Q: The target is a SnoaL-like domain-containing protein: MKQFKALMRVWMAGILMVTACAAQAQSVQQNKDVVQAFFRLMFEEHQVEEAVSRYVDRQFVQHNPYLESGSAPLAEYFSLYFEQNPQASAEIKRMIAEGDLVVVHSLLKDGPEDRGQATVDIFRLTNGKIVEHWDVSQEIPENPANTNGMF

The starting minibinder is: DKALLARFLKKASAVLARGTPPIMLYMLIIYAMMTKEMKEEMAGKSEEEQAKIRKKYLAVMREVFKEMKKVYEKLKAAAKAAKAKKKKGGKKK

Folding the sequences together gives this model.
């Protein structure tokens, strides 16, 4: 009786550890898929309202110093921006995720002839929604000091 | 060397005048400025009046972005033309 109860507790603990690891791996992949879908809708298809309504929390926390928090100012700005830059795009070069964070390294262009910017976006996700965002960008120069590119 | 210094001061001025971030950042800065003024004007107003103020500011934002794009494209065209002249002069050497 005592040994059987101890063995059951060890087995239950092992099952819980395996299921927790699998759930975390699935959560990370789901977060990457959400960010991928958000980028496609926003920067390839310019479906601003759909991208924001599906994938961004209404009260998301914005760390870009030129935007207020919330999905409304994000959607408003990009609607105005894409109206004047209908060929603007973002090309994901790599995506790294850990825990609830997704980091996107991308080439942003205002149009097809633009050299663009090397941009890093960091997203926090909760329940399949973007709830927090940071970014940094660096302009791609015409005459770089090295030949390695920015990606 | 006075000539070397003068030349690089001119280049530095040109970089500052042209070394602007991509138009996305410029438009974002203007959007932030206009949004701040809009919110200050909306403060203490009814929902109906806030909607009118928002509509006014969005219409102005759209026109400002249109004008910014025109200026940006003119600057790009001028820079491209200047490079083409430099390439032609270089071919003679």
């Amino acid at each position: 009786m005592k040994q059987f109860k101890a063995l059951m507790r060890v087995w239950m603990a092992g099952i819980l550890m395996v299921t927790a690891c699998a759930a975390q791996a699935q959560s990370v992949q789901q977060n990457k898929d959400v960010v991928q879908a958000f980028f496609r809708l926003m920067f390839e298809e310019h479906q601003v309202e759909e991208a924001v309504s599906r994938y961004v929390d209404r009260q998301f926390v914005q760390h870009n110093p030129y935007l207020e928090s919330g999905s409304a100012p994000l959607a408003e700005y990009f609607s105005l921006y894409f109206e004047q830059n209908p060929q603007a795009s973002a090309e994901i070069k790599r995506m790294i995720a850990e825990g609830d964070l997704v980091v996107v390294h991308s080439l942003l262009k205002d149009g097809p002839e633009d050299r663009g910017q090397a941009t890093v976006d960091i997203f926090r996700l909760t329940n399949g929604k973007i709830v927090e965002h940071w970014d940094v960008s660096q302009e791609i120069p015409e005459n770089p000091a090295n030949t390695n590119g920015m990606f | 060397d006075k000539a070397l210094l003068a030349r690089f001061l001119k280049k530095a001025s040109a970089v500052l005048a042209r070394g602007t971030p991509p138009i996305m950042l410029y438009m974002l800065i203007i959007y932030a400025m206009m949004t701040k003024e809009m919110k200050e004007e909306m403060a203490g107003k009814s929902e109906e009046e806030q909607a009118k103020i928002r509509k006014k500011y969005l219409a102005v934002m759209r026109e400002v972005f249109k004008e910014m794009k025109k200026v940006y494209e003119k600057l790009k065209a001028a820079a491209k033309a200047a490079k083409a002249k430099k390439k032609k002069g270089g071919k003679k050497k």

All structures here are modelled, and every binding effect is a prediction rather than a measurement.

Binder Arg62 rests against target Leu80 and forms a salt bridge with Glu83. Is it correct that the R62K design outperforms the start?

A: No, predicted performance is on par, so the start remains the working design. Lysine keeps the contact with target Leu80 but loses the salt bridge, which appears dispensable.

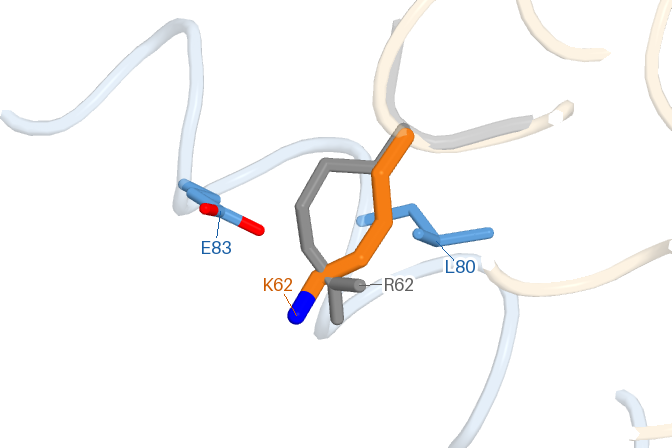
R62K beside target Leu80 and Glu83, with the old side chain gray, the new one orange and target residues blue. The close-ups each come from a single predicted structure, whose polar contacts are dashed; a bond that most other predictions lack is treated as absent in the text.

Q: Binder Leu25 lies against target Tyr66. True or false: L25K would boost affinity.

A: False; predicted affinity stays level. Lysine finds no lasting partner, suggesting that this leucine's contact adds little.

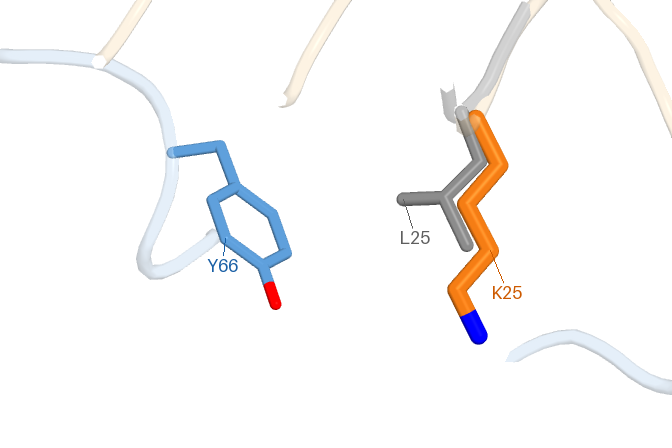
L25K beside target Tyr66.

Q: Binder Ile29 also touches target Tyr66. If built, would I29V beat the working design?

A: Probably not; they are predicted to be even. Valine is one carbon smaller but still reaches the tyrosine.

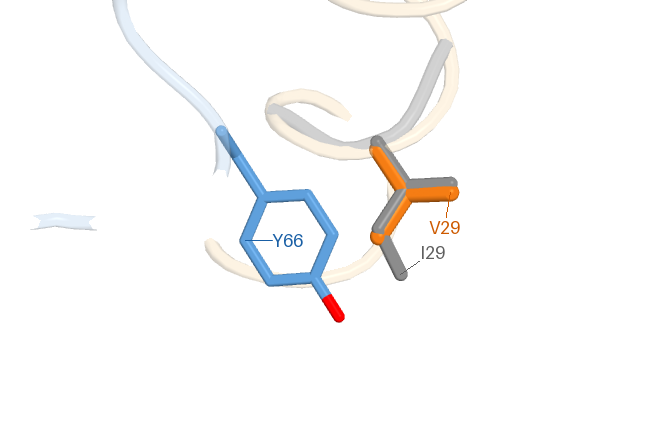
I29V with target Tyr66.

Q: Lys66, in the binder's third helix, leans on target Gln84. Would you expect K66T to destabilise the complex?

A: Yes, the complex is predicted to be less stable. Threonine hydrogen-bonds to that glutamine, and binder Lys69 bonds to its backbone, but binder Phe65 loses contact with target Tyr81. The lost aromatic packing may outweigh the new bonds.

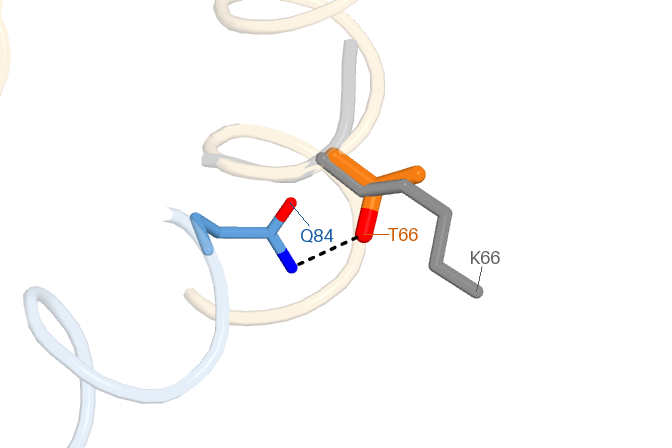
K66T beside target Gln84.

Q: Pro22, in a binder loop, touches Gln117 on a target strand. What would you anticipate from P22V?

A: Essentially no change in predicted binding. Valine keeps that contact and adds target Asp110 and Gly116, but a nonpolar side chain probably gains little from this polar patch.

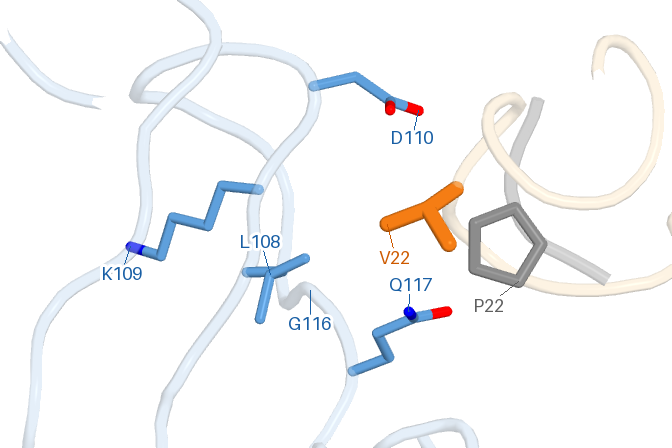
P22V near target Asp110, Gly116 and Gln117.

Q: Met24, in the binder's second helix, nestles among target Tyr77, Phe78, Tyr81 and Leu108, with a backbone hydrogen bond to Tyr77. Will M24Q let the binder engage more strongly?

A: No, less strongly, by prediction. Glutamine keeps the backbone bond and adds a hydrogen bond to target Gln117, but of the four packing partners only Tyr81 remains. Binder Phe65 also loses that tyrosine. This largely aromatic pocket seems to need a hydrophobic occupant.

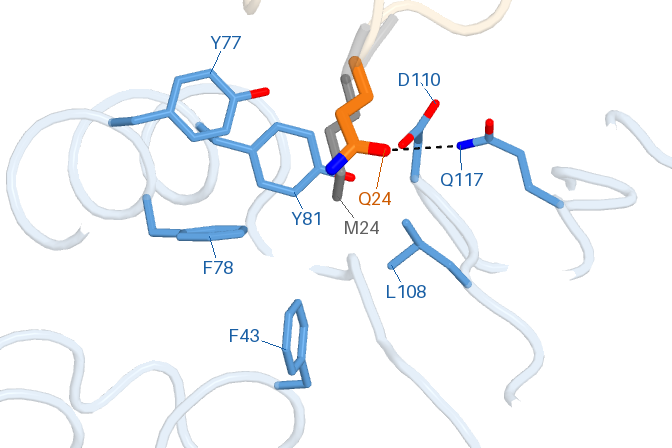
M24Q among target Tyr77, Phe78, Tyr81, Leu108 and Gln117.

Q: Binder Met61 meets Leu80 on a target helix. Is it correct to say that M61L outperforms the working design?

A: No, computed performance is on par. Leucine covers target Leu80 too, apparently an adequate hydrophobic substitute, although binder Tyr31 loses touch with that residue.

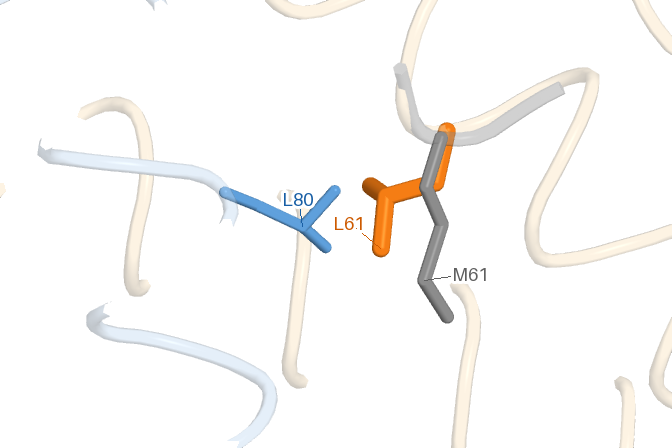
M61L beside target Leu80.

Q: Back to binder Arg62, which contacts target Leu80 and Glu83. True or false: R62N would raise affinity.

A: False; predicted affinity goes down. Asparagine only grazes target Leu80, Glu83 and Gln84. Since lysine is tolerated without the salt bridge, the position probably needs length, positive charge or both.

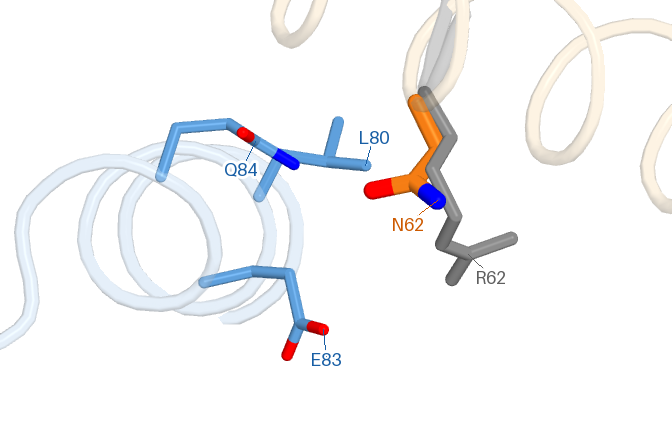
R62N with target Leu80, Glu83 and Gln84.

Q: I29L changes the branching of binder Ile29, which rests on target Tyr66. Would that design beat the working one?

A: Probably not; the predictions put them even. Leucine holds on to the tyrosine while binder Leu25 loses it. The exact shape at position 29 seems unimportant among these aliphatic residues.

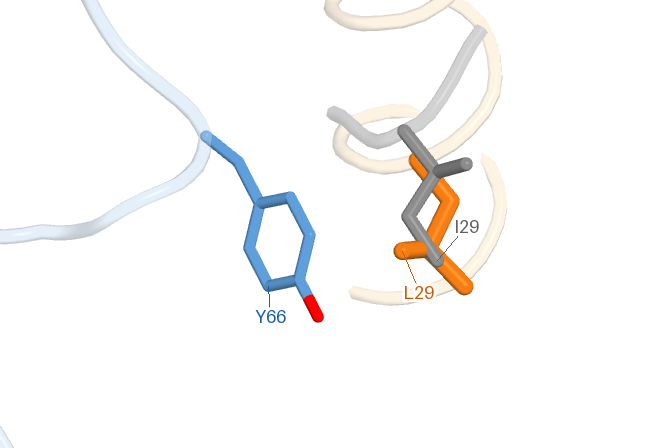
I29L beside target Tyr66.

Q: Binder Ala32 sits against the same tyrosine. Would you expect A32N to destabilise the complex?

A: No, modelled stability stays about the same. Asparagine still touches target Tyr66, whose loop may leave room for a larger, polar neighbour.

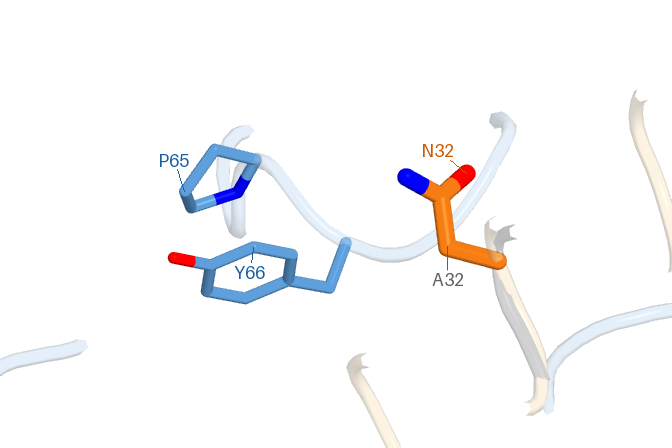
A32N near target Pro65 and Tyr66.

Q: Lys39, in the binder's second helix, forms a salt bridge with Glu68 in a target loop. What outcome would you anticipate from K39N?

A: A predicted improvement, so K39N enters the working design. Asparagine hydrogen-bonds to the glutamate instead. Elsewhere, binder Lys69 gains a bond to the backbone of target Gln84, while binder Arg62 and Lys66 lose packing against target Glu83 and Gln84, respectively. A shorter side chain may cost less to hold in place, though the contacts alone don't explain the gain.

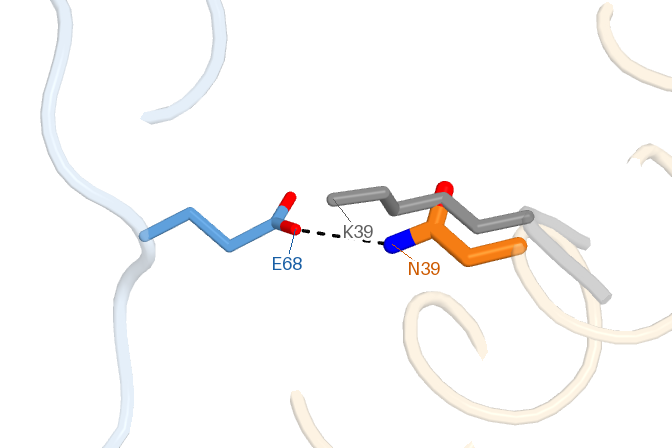
K39N beside target Glu68.

Q: In this new working design, binder Met61 touches target Leu80. Will M61K let the binder engage more strongly?

A: Yes, stronger binding is predicted, and M61K is carried forward with K39N. Lysine still lies against target Leu80 and adds a salt bridge to Glu76, while binder Arg62 regains its packing against target Glu83. Lysine's carbon chain probably does the job of methionine or leucine, with a charged tip that neither offers.

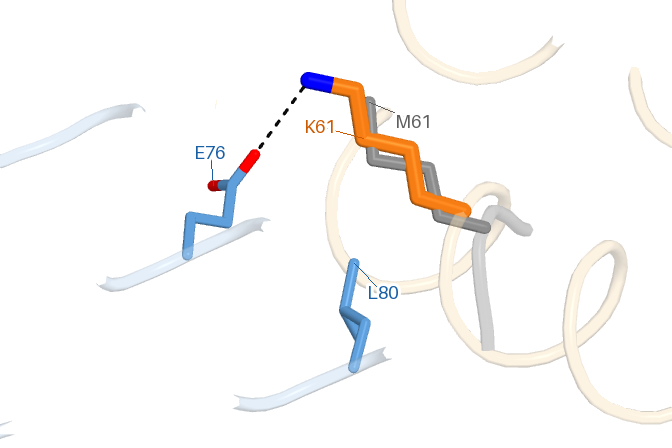
M61K with target Glu76 and Leu80.

Q: L25N replaces the binder's Leu25, which contacts target Tyr66. Is it correct that this outperforms the working design?

A: No, expected performance is on par. Asparagine trades the tyrosine for a hydrogen bond to target Gln117. As with lysine here, giving up the leucine seems to cost little.

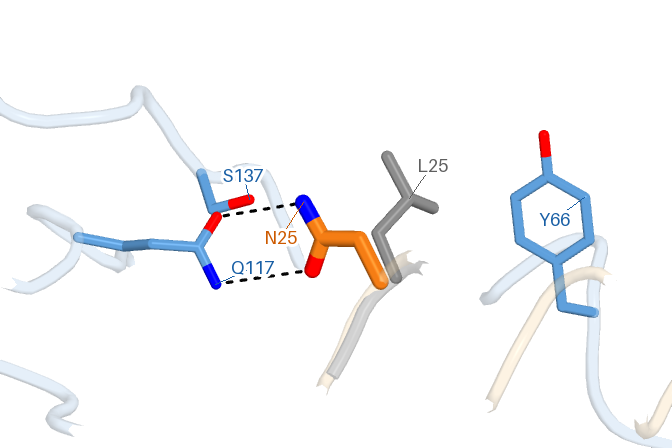
L25N near target Tyr66, Gln117 and Ser137.

Q: Binder Met24 occupies the pocket of target Tyr77, Phe78, Tyr81 and Leu108. True or false: M24F would boost affinity.

A: False; computed affinity stays level. Phenylalanine keeps those partners and the backbone bond to target Tyr77. Set beside the glutamine swap, this suggests that hydrophobic filling matters more than the particular side chain.

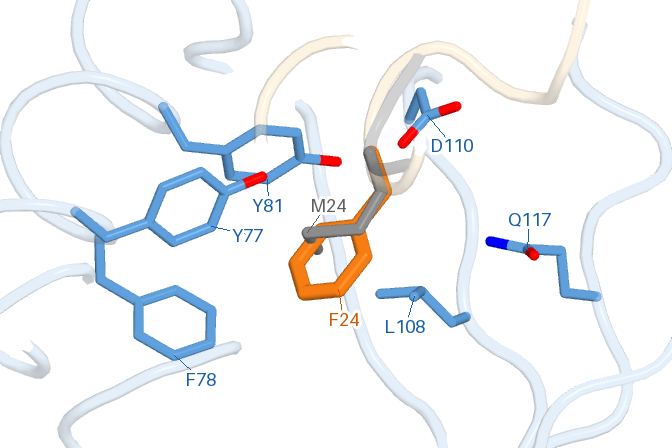
M24F among target Tyr77, Phe78, Tyr81 and Leu108.

Q: Binder Phe65 spans Tyr77, Leu80 and Tyr81 on the target helix. If built, would F65L beat the working design?

A: Probably not; it is predicted to fall short. Leucine reaches only target Leu80. Binder Met27 also loses target Tyr81, and binder Lys61 slips off target Leu80. The broad ring likely both reaches the tyrosines and supports neighbouring contacts.

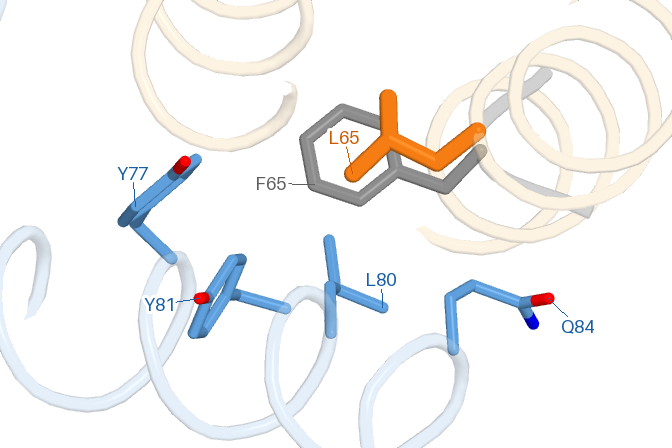
F65L with target Tyr77, Leu80, Tyr81 and Gln84.

Q: Val71, in the binder's third helix, has no lasting contact with the target. Would you expect V71Q to destabilise the complex?

A: No, predicted stability is about the same. Glutamine finds no target partner either, presumably because it lies outside the interface.

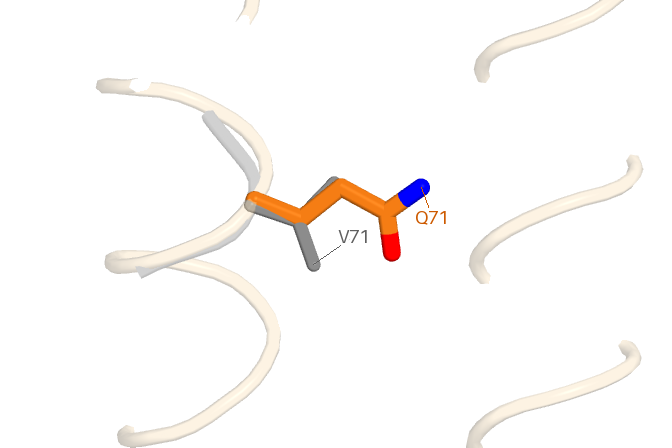
V71Q, with no target residue close enough to draw.

Q: Ala14, in the binder's first helix, also sits clear of the target. What would you anticipate from A14K?

A: Essentially no change in modelled binding. Even the longer lysine seems too distant to engage the target.

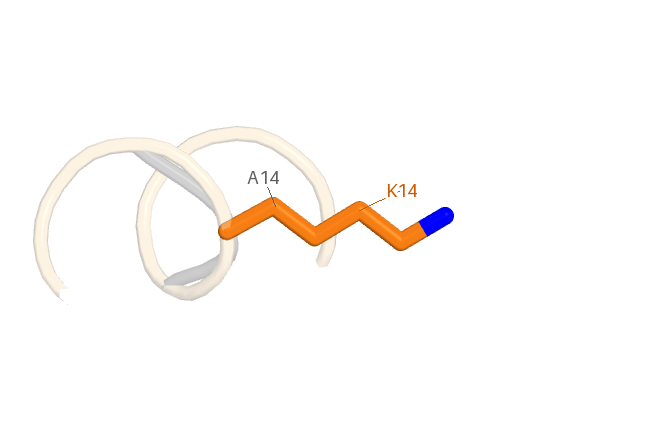
A14K, with no target residue near enough to show.

Q: Which design comes out best overall?

A: The one carrying K39N and M61K, which is predicted to bind far better than the start, with a confidently modelled interface. Its sequence is: DKALLARFLKKASAVLARGTPPIMLYMLIIYAMMTKEMNEEMAGKSEEEQAKIRKKYLAVKREVFKEMKKVYEKLKAAAKAAKAKKKKGGKKK

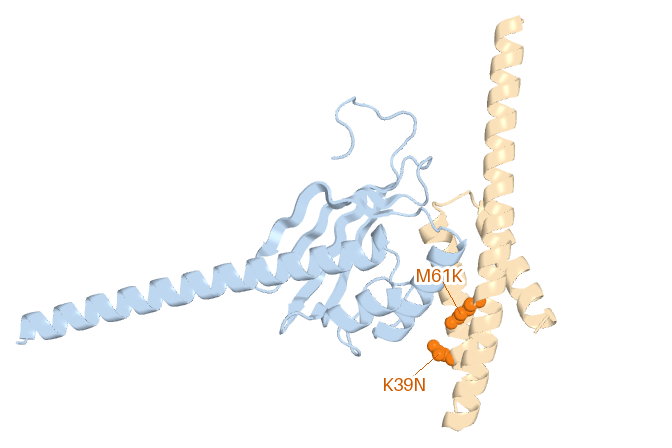
The whole final complex, with the target pale blue, the binder pale orange and the K39N and M61K side chains as orange spheres.

Q: What does this target want from a binder?

A: The predictions favor hydrophobic coverage of target Tyr77, Phe78, Leu80 and Tyr81, with methionine or phenylalanine at binder position 24 and phenylalanine at 65. Binder Met27, Leu28 and Tyr31 also line this patch, though no swap tests them.

Around that core, they favor binder Asn39 facing target Glu68, binder Lys61 reaching both target Leu80 and Glu76, a long, positive side chain at binder position 62, and lysine over threonine at 66. Binder positions 22, 25, 29 and 32 tolerate the swaps tried, as do the outlying 14 and 71.

They argue against polar glutamine at binder position 24, short asparagine at 62 and the smaller leucine at 65. The contact between binder Phe65 and target Tyr81 looks especially worth protecting: it disappears with K66T, M24Q and F65L, all predicted to bind less well, even where new hydrogen bonds form.